Side-chain preferences of a nanobody modelled against endoribonuclease YbeY

The target is endoribonuclease YbeY from the Patescibacteria group, represented by this sequence: MITVLVRTESHFPVGRNKIQKAVVDALSDTVKRDTEVSVSIVGDRQMKQLNKQYRDKDYATDVLSFGLNDPTHDGTPFVESPDGVLRLGDIVVSYPQAVEEAAAENKMVDDQIVFLVLHGLNHLLGIHHPE

The binder is a nanobody with this starting sequence: QVQLQESGGGLVQAGGSLRLSCTTSGRTSRISAISWFRQAPGEEREFVGAITLISGVTYYADSVKGRFTISRDNAKNTFYLQMNSLKTEDTAVYYCAAVVGRPGSDYGQTTYWGQGTQVTVSS

This is the structural model for those sequences.
């Protein structure tokens, strides 16, 4: 069972089900166990605060991810899965940045949000598959 | 650099309760998650539970679900593990750990560990 927790700041019109479906589809191809991940859609004020707090960068970026496991770690995962559940962490996407990028690339905003969420998911998994 | 210190361990009868504290100090602003682990003598370290600081989501091992609760104080420099309905199998040294670093899978994520606090559950 794949659990995707989606949270949005109050006024952003976000397709929650579309995000959940995209993440479930991506994880179903990659993992064979129960998996949990959190997605937060935020404004630029909060994104700028997070980016400054965690990366020392005083601007809003489009996506941040905060992993619970380090795939390069050689022995001690921060969150072990004795119950077989893979707990990935948090993905944070800026809605205004997604809007700007969607406009620049002639895409729907929801499609750009999904792209950014999946990008953050790949970072949490530590995967760049060559095929 | 982040320092973690556990406290609140001790001897307790089975069925009793105990609250552990994990006090963080140093450059704590980049902590993104706190975990609790435990280790009995001669055994591998076992995950107990975690809290993520961005979303506030908590996770628990099946062996402690419904009995243990992770929380944080208003100052957000201290994290608690409330342990209820304790069993002799819960006897272990309990450690807290913090994930510190940059977001994503990029380099710079570091885990810091406390020294541990002993919990002994007697029958």
């Amino acid at each position: 069972m794949i659990t995707v927790l989606v949270r949005t700041e109050s006024h952003f019109p976000v397709g929650r089900n579309k995000i959940q479906k995209a993440v479930v589809d991506a994880l179903s191809d990659t993992v064979k166990r129960d998996t949990e991940v959190s997605v937060s859609i935020v404004g630029d004020r909060q994104m700028k605060q997070l980016n400054k707090q965690y990366r020392d960068k005083d601007y809003a970026t489009d996506v941040l991810s905060f992993g619970l496991n380090d795939p390069t770690h050689d022995g001690t995962p921060f969150v072990e899965s004795p119950d077989g559940v893979l707990r990935l962490g948090d993905i944070v996407v800026s809605y205004p940045q997604a809007v700007e990028e969607a406009a620049a690339e002639n895409k729907m905003v929801d499609d750009q949000i999904v792209f950014l969420v999946l990008h953050g998911l790949n970072h949490l998994l530590g995967i760049h598959h060559p095929e | 650099q982040v320092q973690l210190q556990e406290s609140g361990g001790g001897l307790v009868q089975a069925g009793g309760s105990l609250r552990l504290s994990c006090t963080t100090s140093g450059r704590t602003s980049r902590i993104s998650a706190i975990s609790w682990f435990r280790q009995a003598p001669g055994e591998e370290r076992e995950f107990v539970g975690a809290i993520t600081l961005i979303s506030g989501v908590t996770y628990y091992a099946d062996s402690v679900k419904g009995r243990f609760t992770i929380s944080r104080d208003n100052a957000k420099n201290t994290f608690y593990l409330q342990m209820n309905s304790l069993k002799t199998e819960d006897t272990a040294v309990y450690y807290c750990a913090a994930v510190v670093g940059r977001p994503g899978s990029d380099y710079g994520q570091t885990t810091y560990w406390g020294q541990g606090t002993q919990v002994t559950v007697s029958s």

The site on the target spans a helix bearing Leu50, Gln53, Tyr54 and Arg55, strands bearing Arg7, Glu36, Phe66 and Asp90, and loops bearing Leu68 and Arg87. At the outset, the binder's CDR1 lies against the helix, CDR2 reaches across the strands, and CDR3 meets the region around target Arg55 and Phe66. Numbering is sequential along each chain rather than by an antibody scheme. All structures and outcomes are computed, not measured, and may not reflect real binding. Each variant is made from and compared with the working design, the best up to that point.

1. The variant combining serine 29 to leucine and serine 32 to glycine has far lower predicted affinity than the starting design. Originally, the backbone of binder Ser29 hydrogen-bonds to target Gln53, and binder Ser32 rests against target Tyr54 and Phe66. The variant cannot be placed reliably, so its contacts are unknown and neither mutation can be singled out.

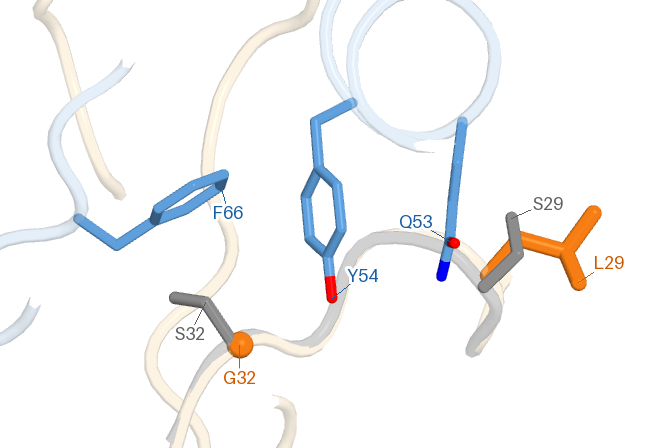
Serine 29 to leucine and serine 32 to glycine are overlaid on the earlier pose, with old side chains gray, new ones orange, and target Gln53, Tyr54 and Phe66 blue. Here and below, any dashes link polar atoms that lie close in one sampled model; a bond that most other predictions lack is treated as absent in the text.

2. With glycine 101 to glutamine, the binder is expected to bind far more tightly. Gly101 in CDR3 only grazes target Tyr54, whereas glutamine lies against target Tyr54 and Phe66 and hydrogen-bonds to Arg55. It probably fills vacant space beside the rings while its amide finds a polar partner, outweighing a lost backbone hydrogen bond from binder Tyr60 to target Arg87. This becomes the working design.

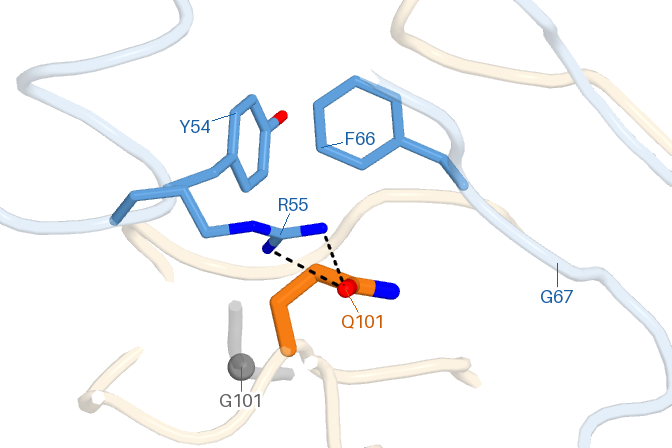
Glycine 101 to glutamine is shown with target Tyr54, Arg55 and Phe66.

3. Per the model, threonine 52 to tyrosine with isoleucine 54 to histidine probably impairs recognition severely. In CDR2, Thr52 hydrogen-bonds to target Asp90, while Ile54 sits against target Tyr54, Phe66 and Asp90. The new tyrosine bonds to the Asp90 backbone instead, and the histidine bonds to Asp90 but leaves Tyr54. Despite added contacts nearby, binder Ser55 loses its own bond to Asp90, suggesting that the two rings together disturb this polar network.

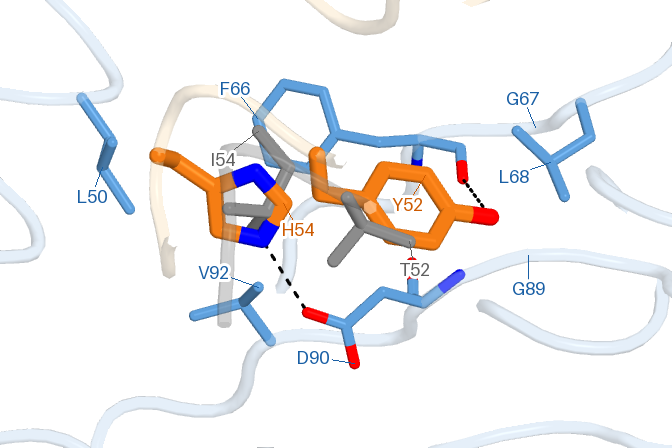
Threonine 52 to tyrosine and isoleucine 54 to histidine are shown with target Leu50, Phe66, Leu68 and Asp90.

4. The tyrosine 107 to isoleucine variant has predicted affinity similar to that of the working design and is not retained. The CDR3 tyrosine leans on target His123, which isoleucine scarcely reaches, so that contact appears to contribute little.

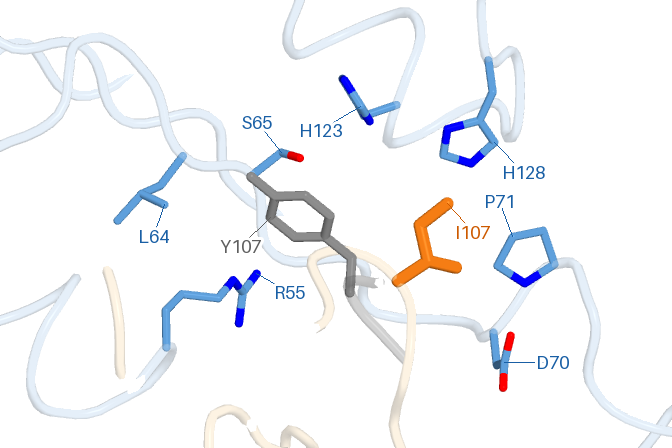
Tyrosine 107 to isoleucine is shown with target Arg55, Leu64 and His123.

5. With alanine 33 to leucine and isoleucine 54 to asparagine, binding is expected to be far weaker. Beforehand, binder Ala33 just brushes target Leu68, and binder Ile54 covers target Tyr54 and Phe66. Crowding by leucine and loss of hydrophobic cover are both plausible, but the variant yields no trustworthy arrangement in which to examine them.

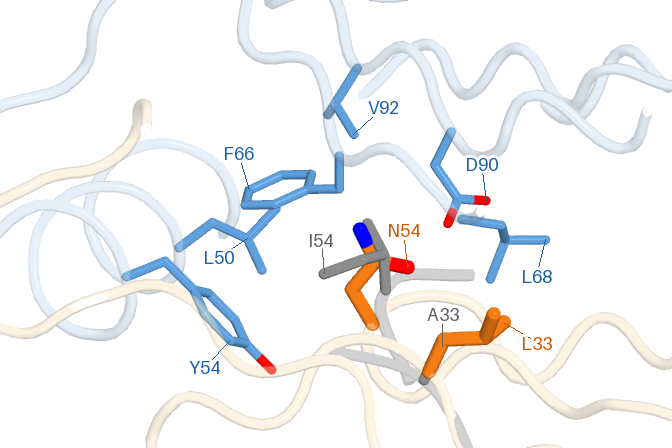
Alanine 33 to leucine and isoleucine 54 to asparagine are overlaid on the earlier pose beside target Tyr54, Phe66 and Leu68.

6. The model suggests that tyrosine 59 to phenylalanine with tyrosine 107 to leucine impairs recognition. Binder Tyr59 contacts target Glu36 and Arg87, whereas phenylalanine keeps only Arg87. Binder Leu107 still meets target His123. The missing hydroxyl at position 59 may matter in these charged surroundings, although the paired mutations leave that unproven.

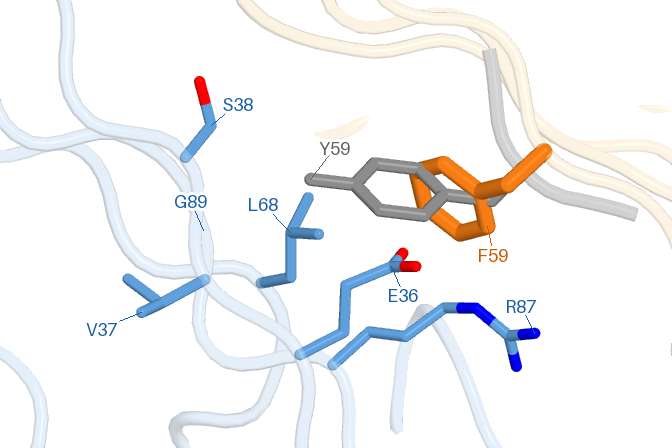
Tyrosine 59 to phenylalanine is shown with target Glu36, Leu68 and Arg87.

7. The isoleucine 54 to tyrosine variant has lower predicted affinity. The new ring leaves target Tyr54, Phe66 and Asp90 for target Ser40, Gln46, Leu50 and Val92. It is probably too large for the niche that isoleucine occupies, and new backbone hydrogen bonds from binder Tyr60 and Ser105 do not compensate.

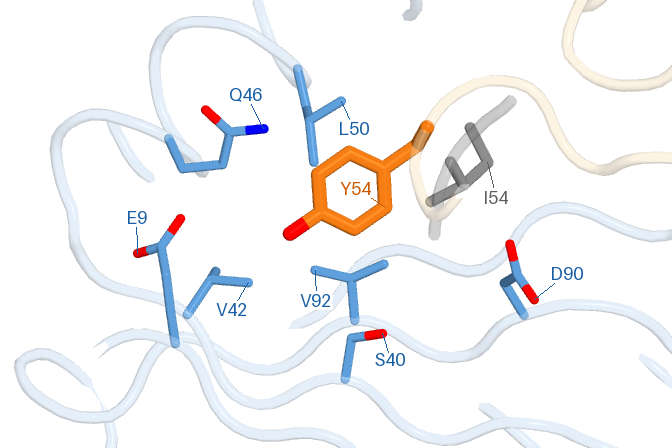
Isoleucine 54 to tyrosine is shown with target Ser40, Gln46, Leu50 and Val92.

8. With glycine 56 to glutamate, the binder is expected to bind less tightly. Both residues make only glancing contact with target Arg7, and no salt bridge forms despite the opposite charges. The contacts do not explain the loss, though CDR2 may need the backbone freedom of glycine.

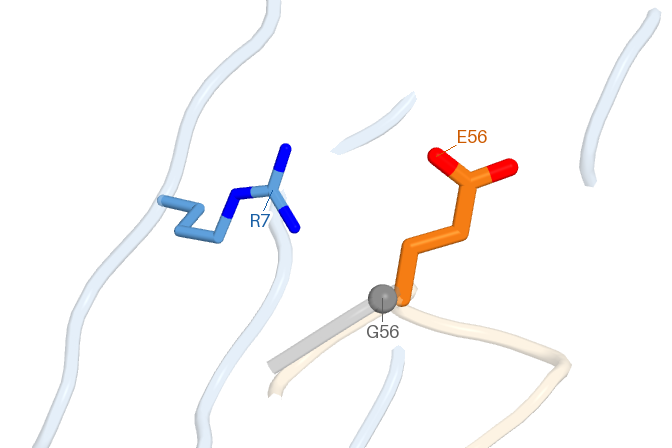
Glycine 56 to glutamate is shown with target Arg7.

9. Per the model, arginine 30 to asparagine probably leaves recognition intact. Binder Arg30 forms a salt bridge with target Asp56, while asparagine merely skims target Gln53 and Tyr54. The bridge seems dispensable, as is common where water competes for charged groups. The working design keeps arginine.

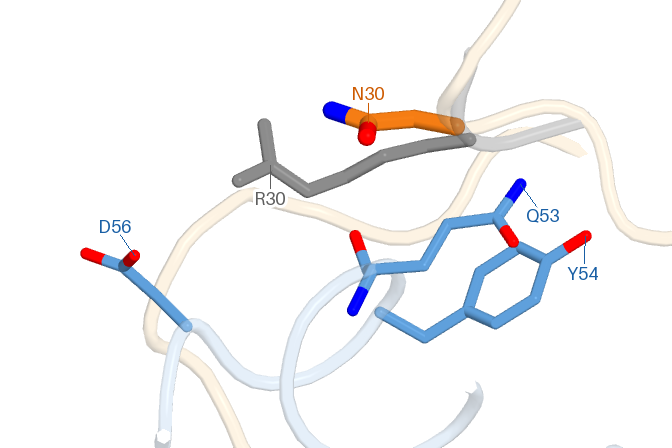
Arginine 30 to asparagine is shown with target Gln53, Tyr54 and Asp56.

10. The tyrosine 107 to lysine variant has about the same computed affinity as the working design and is not retained. Lysine gives up target His123 without finding a stable partner, while binder Val57 gains contact with target Arg7. Position 107 again appears tolerant.

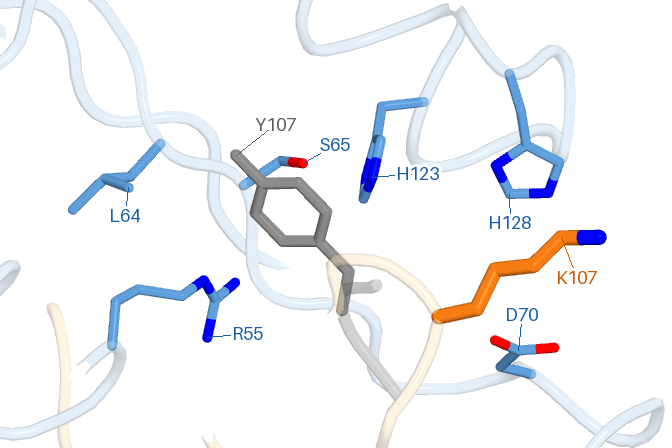
Tyrosine 107 to lysine is shown with target Arg55, Asp70 and His123.

11. With alanine 33 to serine and tyrosine 107 to phenylalanine, the binder is expected to bind more tightly. Serine, like alanine, hardly reaches target Leu68, although binder Ala50 now settles against that leucine. The ring at position 107 moves from target His123 to Arg55, whose flat guanidinium group can suit an aromatic neighbor. The two contributions cannot be separated, and both mutations enter the working design.

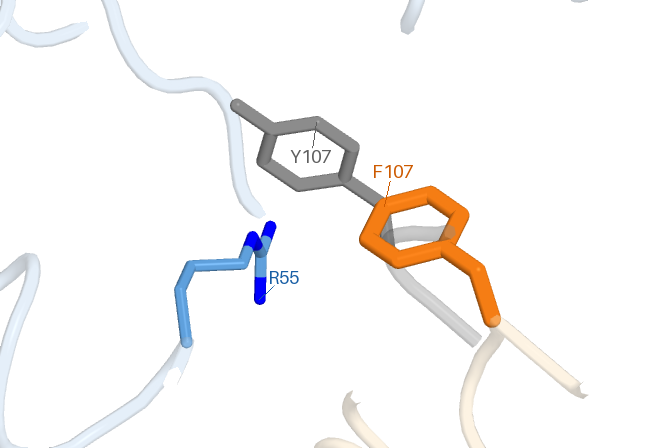
Tyrosine 107 to phenylalanine is shown with target Arg55, the old binder overlaid on the new pose.

12. According to the model, glutamine 101 to histidine probably impairs recognition. Histidine preserves the contacts with target Tyr54 and Phe66 and the hydrogen bond to Arg55, and CDR1 even gains contact with the same rings. The contacts therefore leave the result unexplained, although flexible glutamine may achieve better geometry.

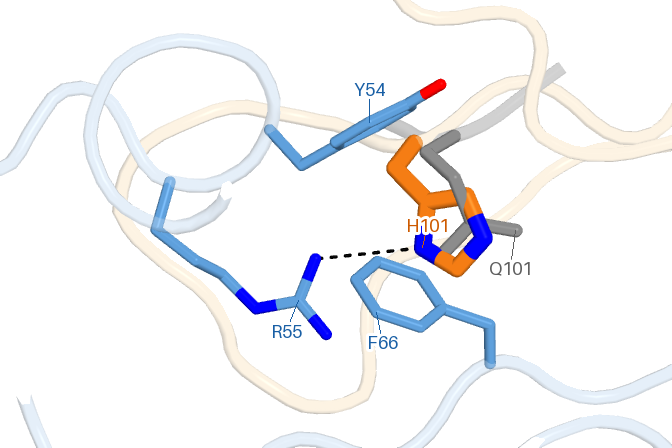
Glutamine 101 to histidine is shown with target Tyr54, Arg55 and Phe66.

13. The variant combining threonine 52 to asparagine and tyrosine 59 to glutamate has lower predicted affinity. Asparagine still hydrogen-bonds to target Asp90, but binder Ser55 no longer does. The glutamate forms a salt bridge with target Arg87 yet lies near the like charge of target Glu36. Binder Phe47 and Ala50 also lose their contacts with target Arg87 and Leu68, respectively. Repulsion, looser packing and the lost bond could each contribute.

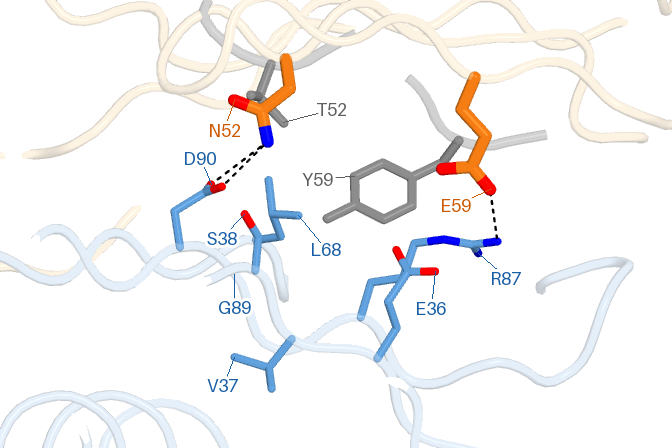
Threonine 52 to asparagine and tyrosine 59 to glutamate are shown with target Glu36, Arg87 and Asp90.

14. With serine 55 to glycine, binding is expected to weaken. The backbone hydrogen bond to target Arg7 survives, but the bond to target Asp90 disappears with the hydroxyl. Among other shifts, binder Ile54 also loses contact with Asp90. The serine probably both engages the carboxylate and steadies CDR2.

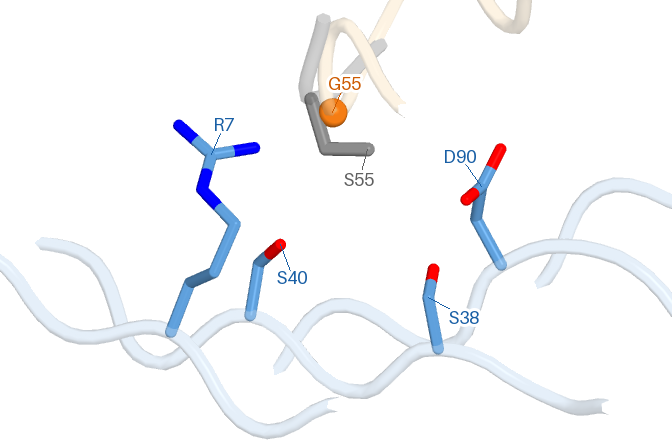
Serine 55 to glycine is shown with target Arg7 and Asp90.

15. Per the model, threonine 52 to serine probably enhances recognition. Serine keeps the hydrogen bond to target Asp90 without otherwise pressing against it. The hydroxyl thus seems to be the useful part, and the threonine methyl group may crowd the carboxylate. Ser52 joins the working design.

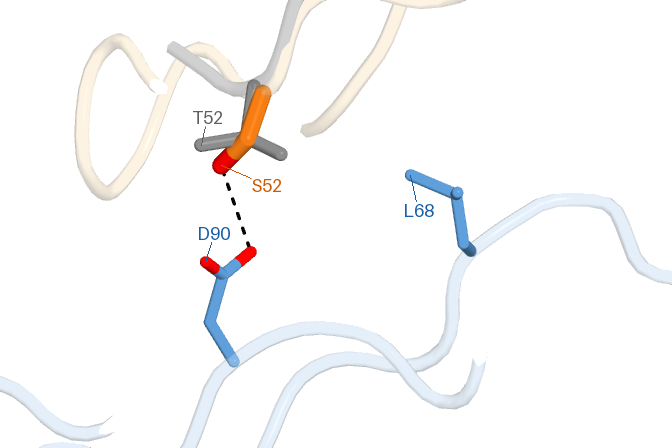
Threonine 52 to serine is shown with target Leu68 and Asp90.

16. The serine 55 to tyrosine variant has lower predicted affinity. The ring spreads over target Arg7, Ser40 and Val42, but the hydrogen bonds to target Arg7 and Asp90 are lost. As with glycine, losing the small hydroxyl side chain beside Asp90 is a likely cause, and added surface contact does not make up for it.

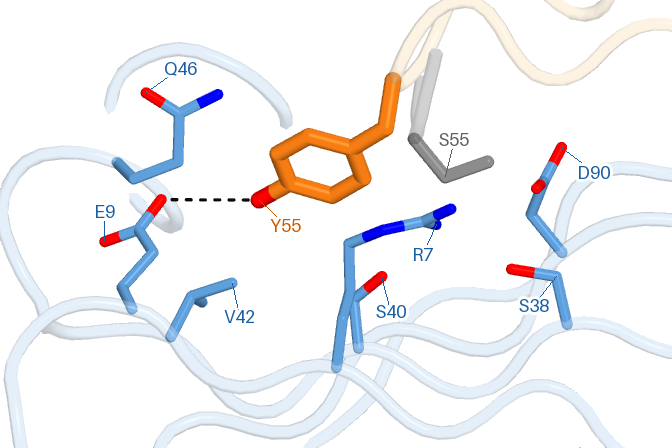
Serine 55 to tyrosine is shown with target Arg7, Ser40, Val42 and Asp90.

17. With isoleucine 54 to glycine and valine 99 to leucine, the binder is expected to bind far less tightly. Glycine retains only faint contact around target Phe66 and Asp90. Binder Val99 meets target Asn69, and leucine extends this to target Gly67, Leu68 and Phe78. The binder shifts, and CDR1 trades its hydrogen bonds with target Gln53 and Tyr54 for bonds with Arg55. A vacated niche, added bulk or both may displace it.

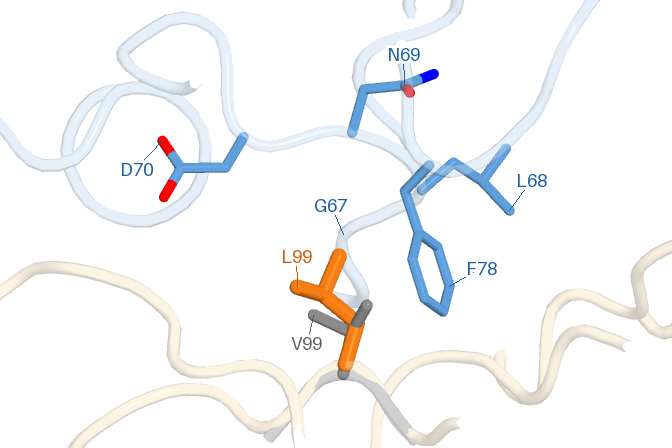
Valine 99 to leucine is shown with target Gly67, Leu68, Asn69 and Phe78, the old binder overlaid on the new pose.

The best design overall is variant 15, which carries alanine 33 to serine, threonine 52 to serine, glycine 101 to glutamine and tyrosine 107 to phenylalanine. Its interface is modelled with confidence, and it is predicted to bind far more tightly than the starting design.

Its sequence is: QVQLQESGGGLVQAGGSLRLSCTTSGRTSRISSISWFRQAPGEEREFVGAISLISGVTYYADSVKGRFTISRDNAKNTFYLQMNSLKTEDTAVYYCAAVVQRPGSDFGQTTYWGQGTQVTVSS

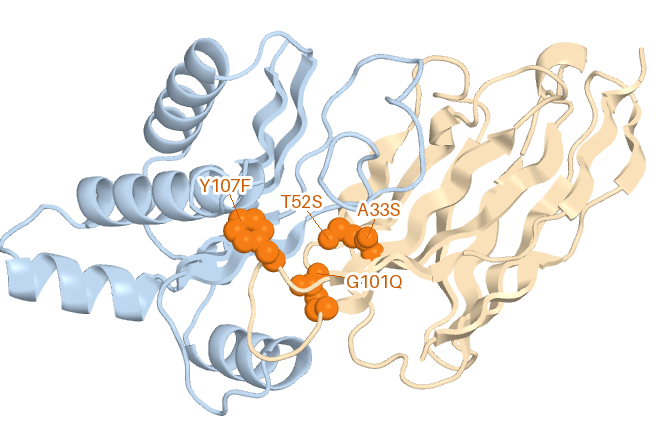
The final complex is shown with the target pale blue, the binder pale orange, and side chains that differ from the start as orange spheres.

The predictions favor a binder that covers target Tyr54 and Phe66 while offering small hydroxyl groups to target Asp90. At the aromatic patch they prefer glutamine at binder position 101, which also bonds to target Arg55, and isoleucine at 54, since every variant replacing it fares worse. Beside Asp90 they prefer serine at both 52 and 55. They also support keeping binder Gly56 and, on the evidence of paired mutations only, Tyr59 and the CDR1 serines 29 and 32. Binder Ser33 and Phe107 are favored as a pair, while positions 30 and 107 tolerate the single replacements tried. The changes to avoid, on these predictions, are bulky rings at binder positions 52, 54 and 55, removal of the side chain at 54 or 55, histidine at 101, and glutamate at 56 or, less certainly, at 59 beside target Glu36.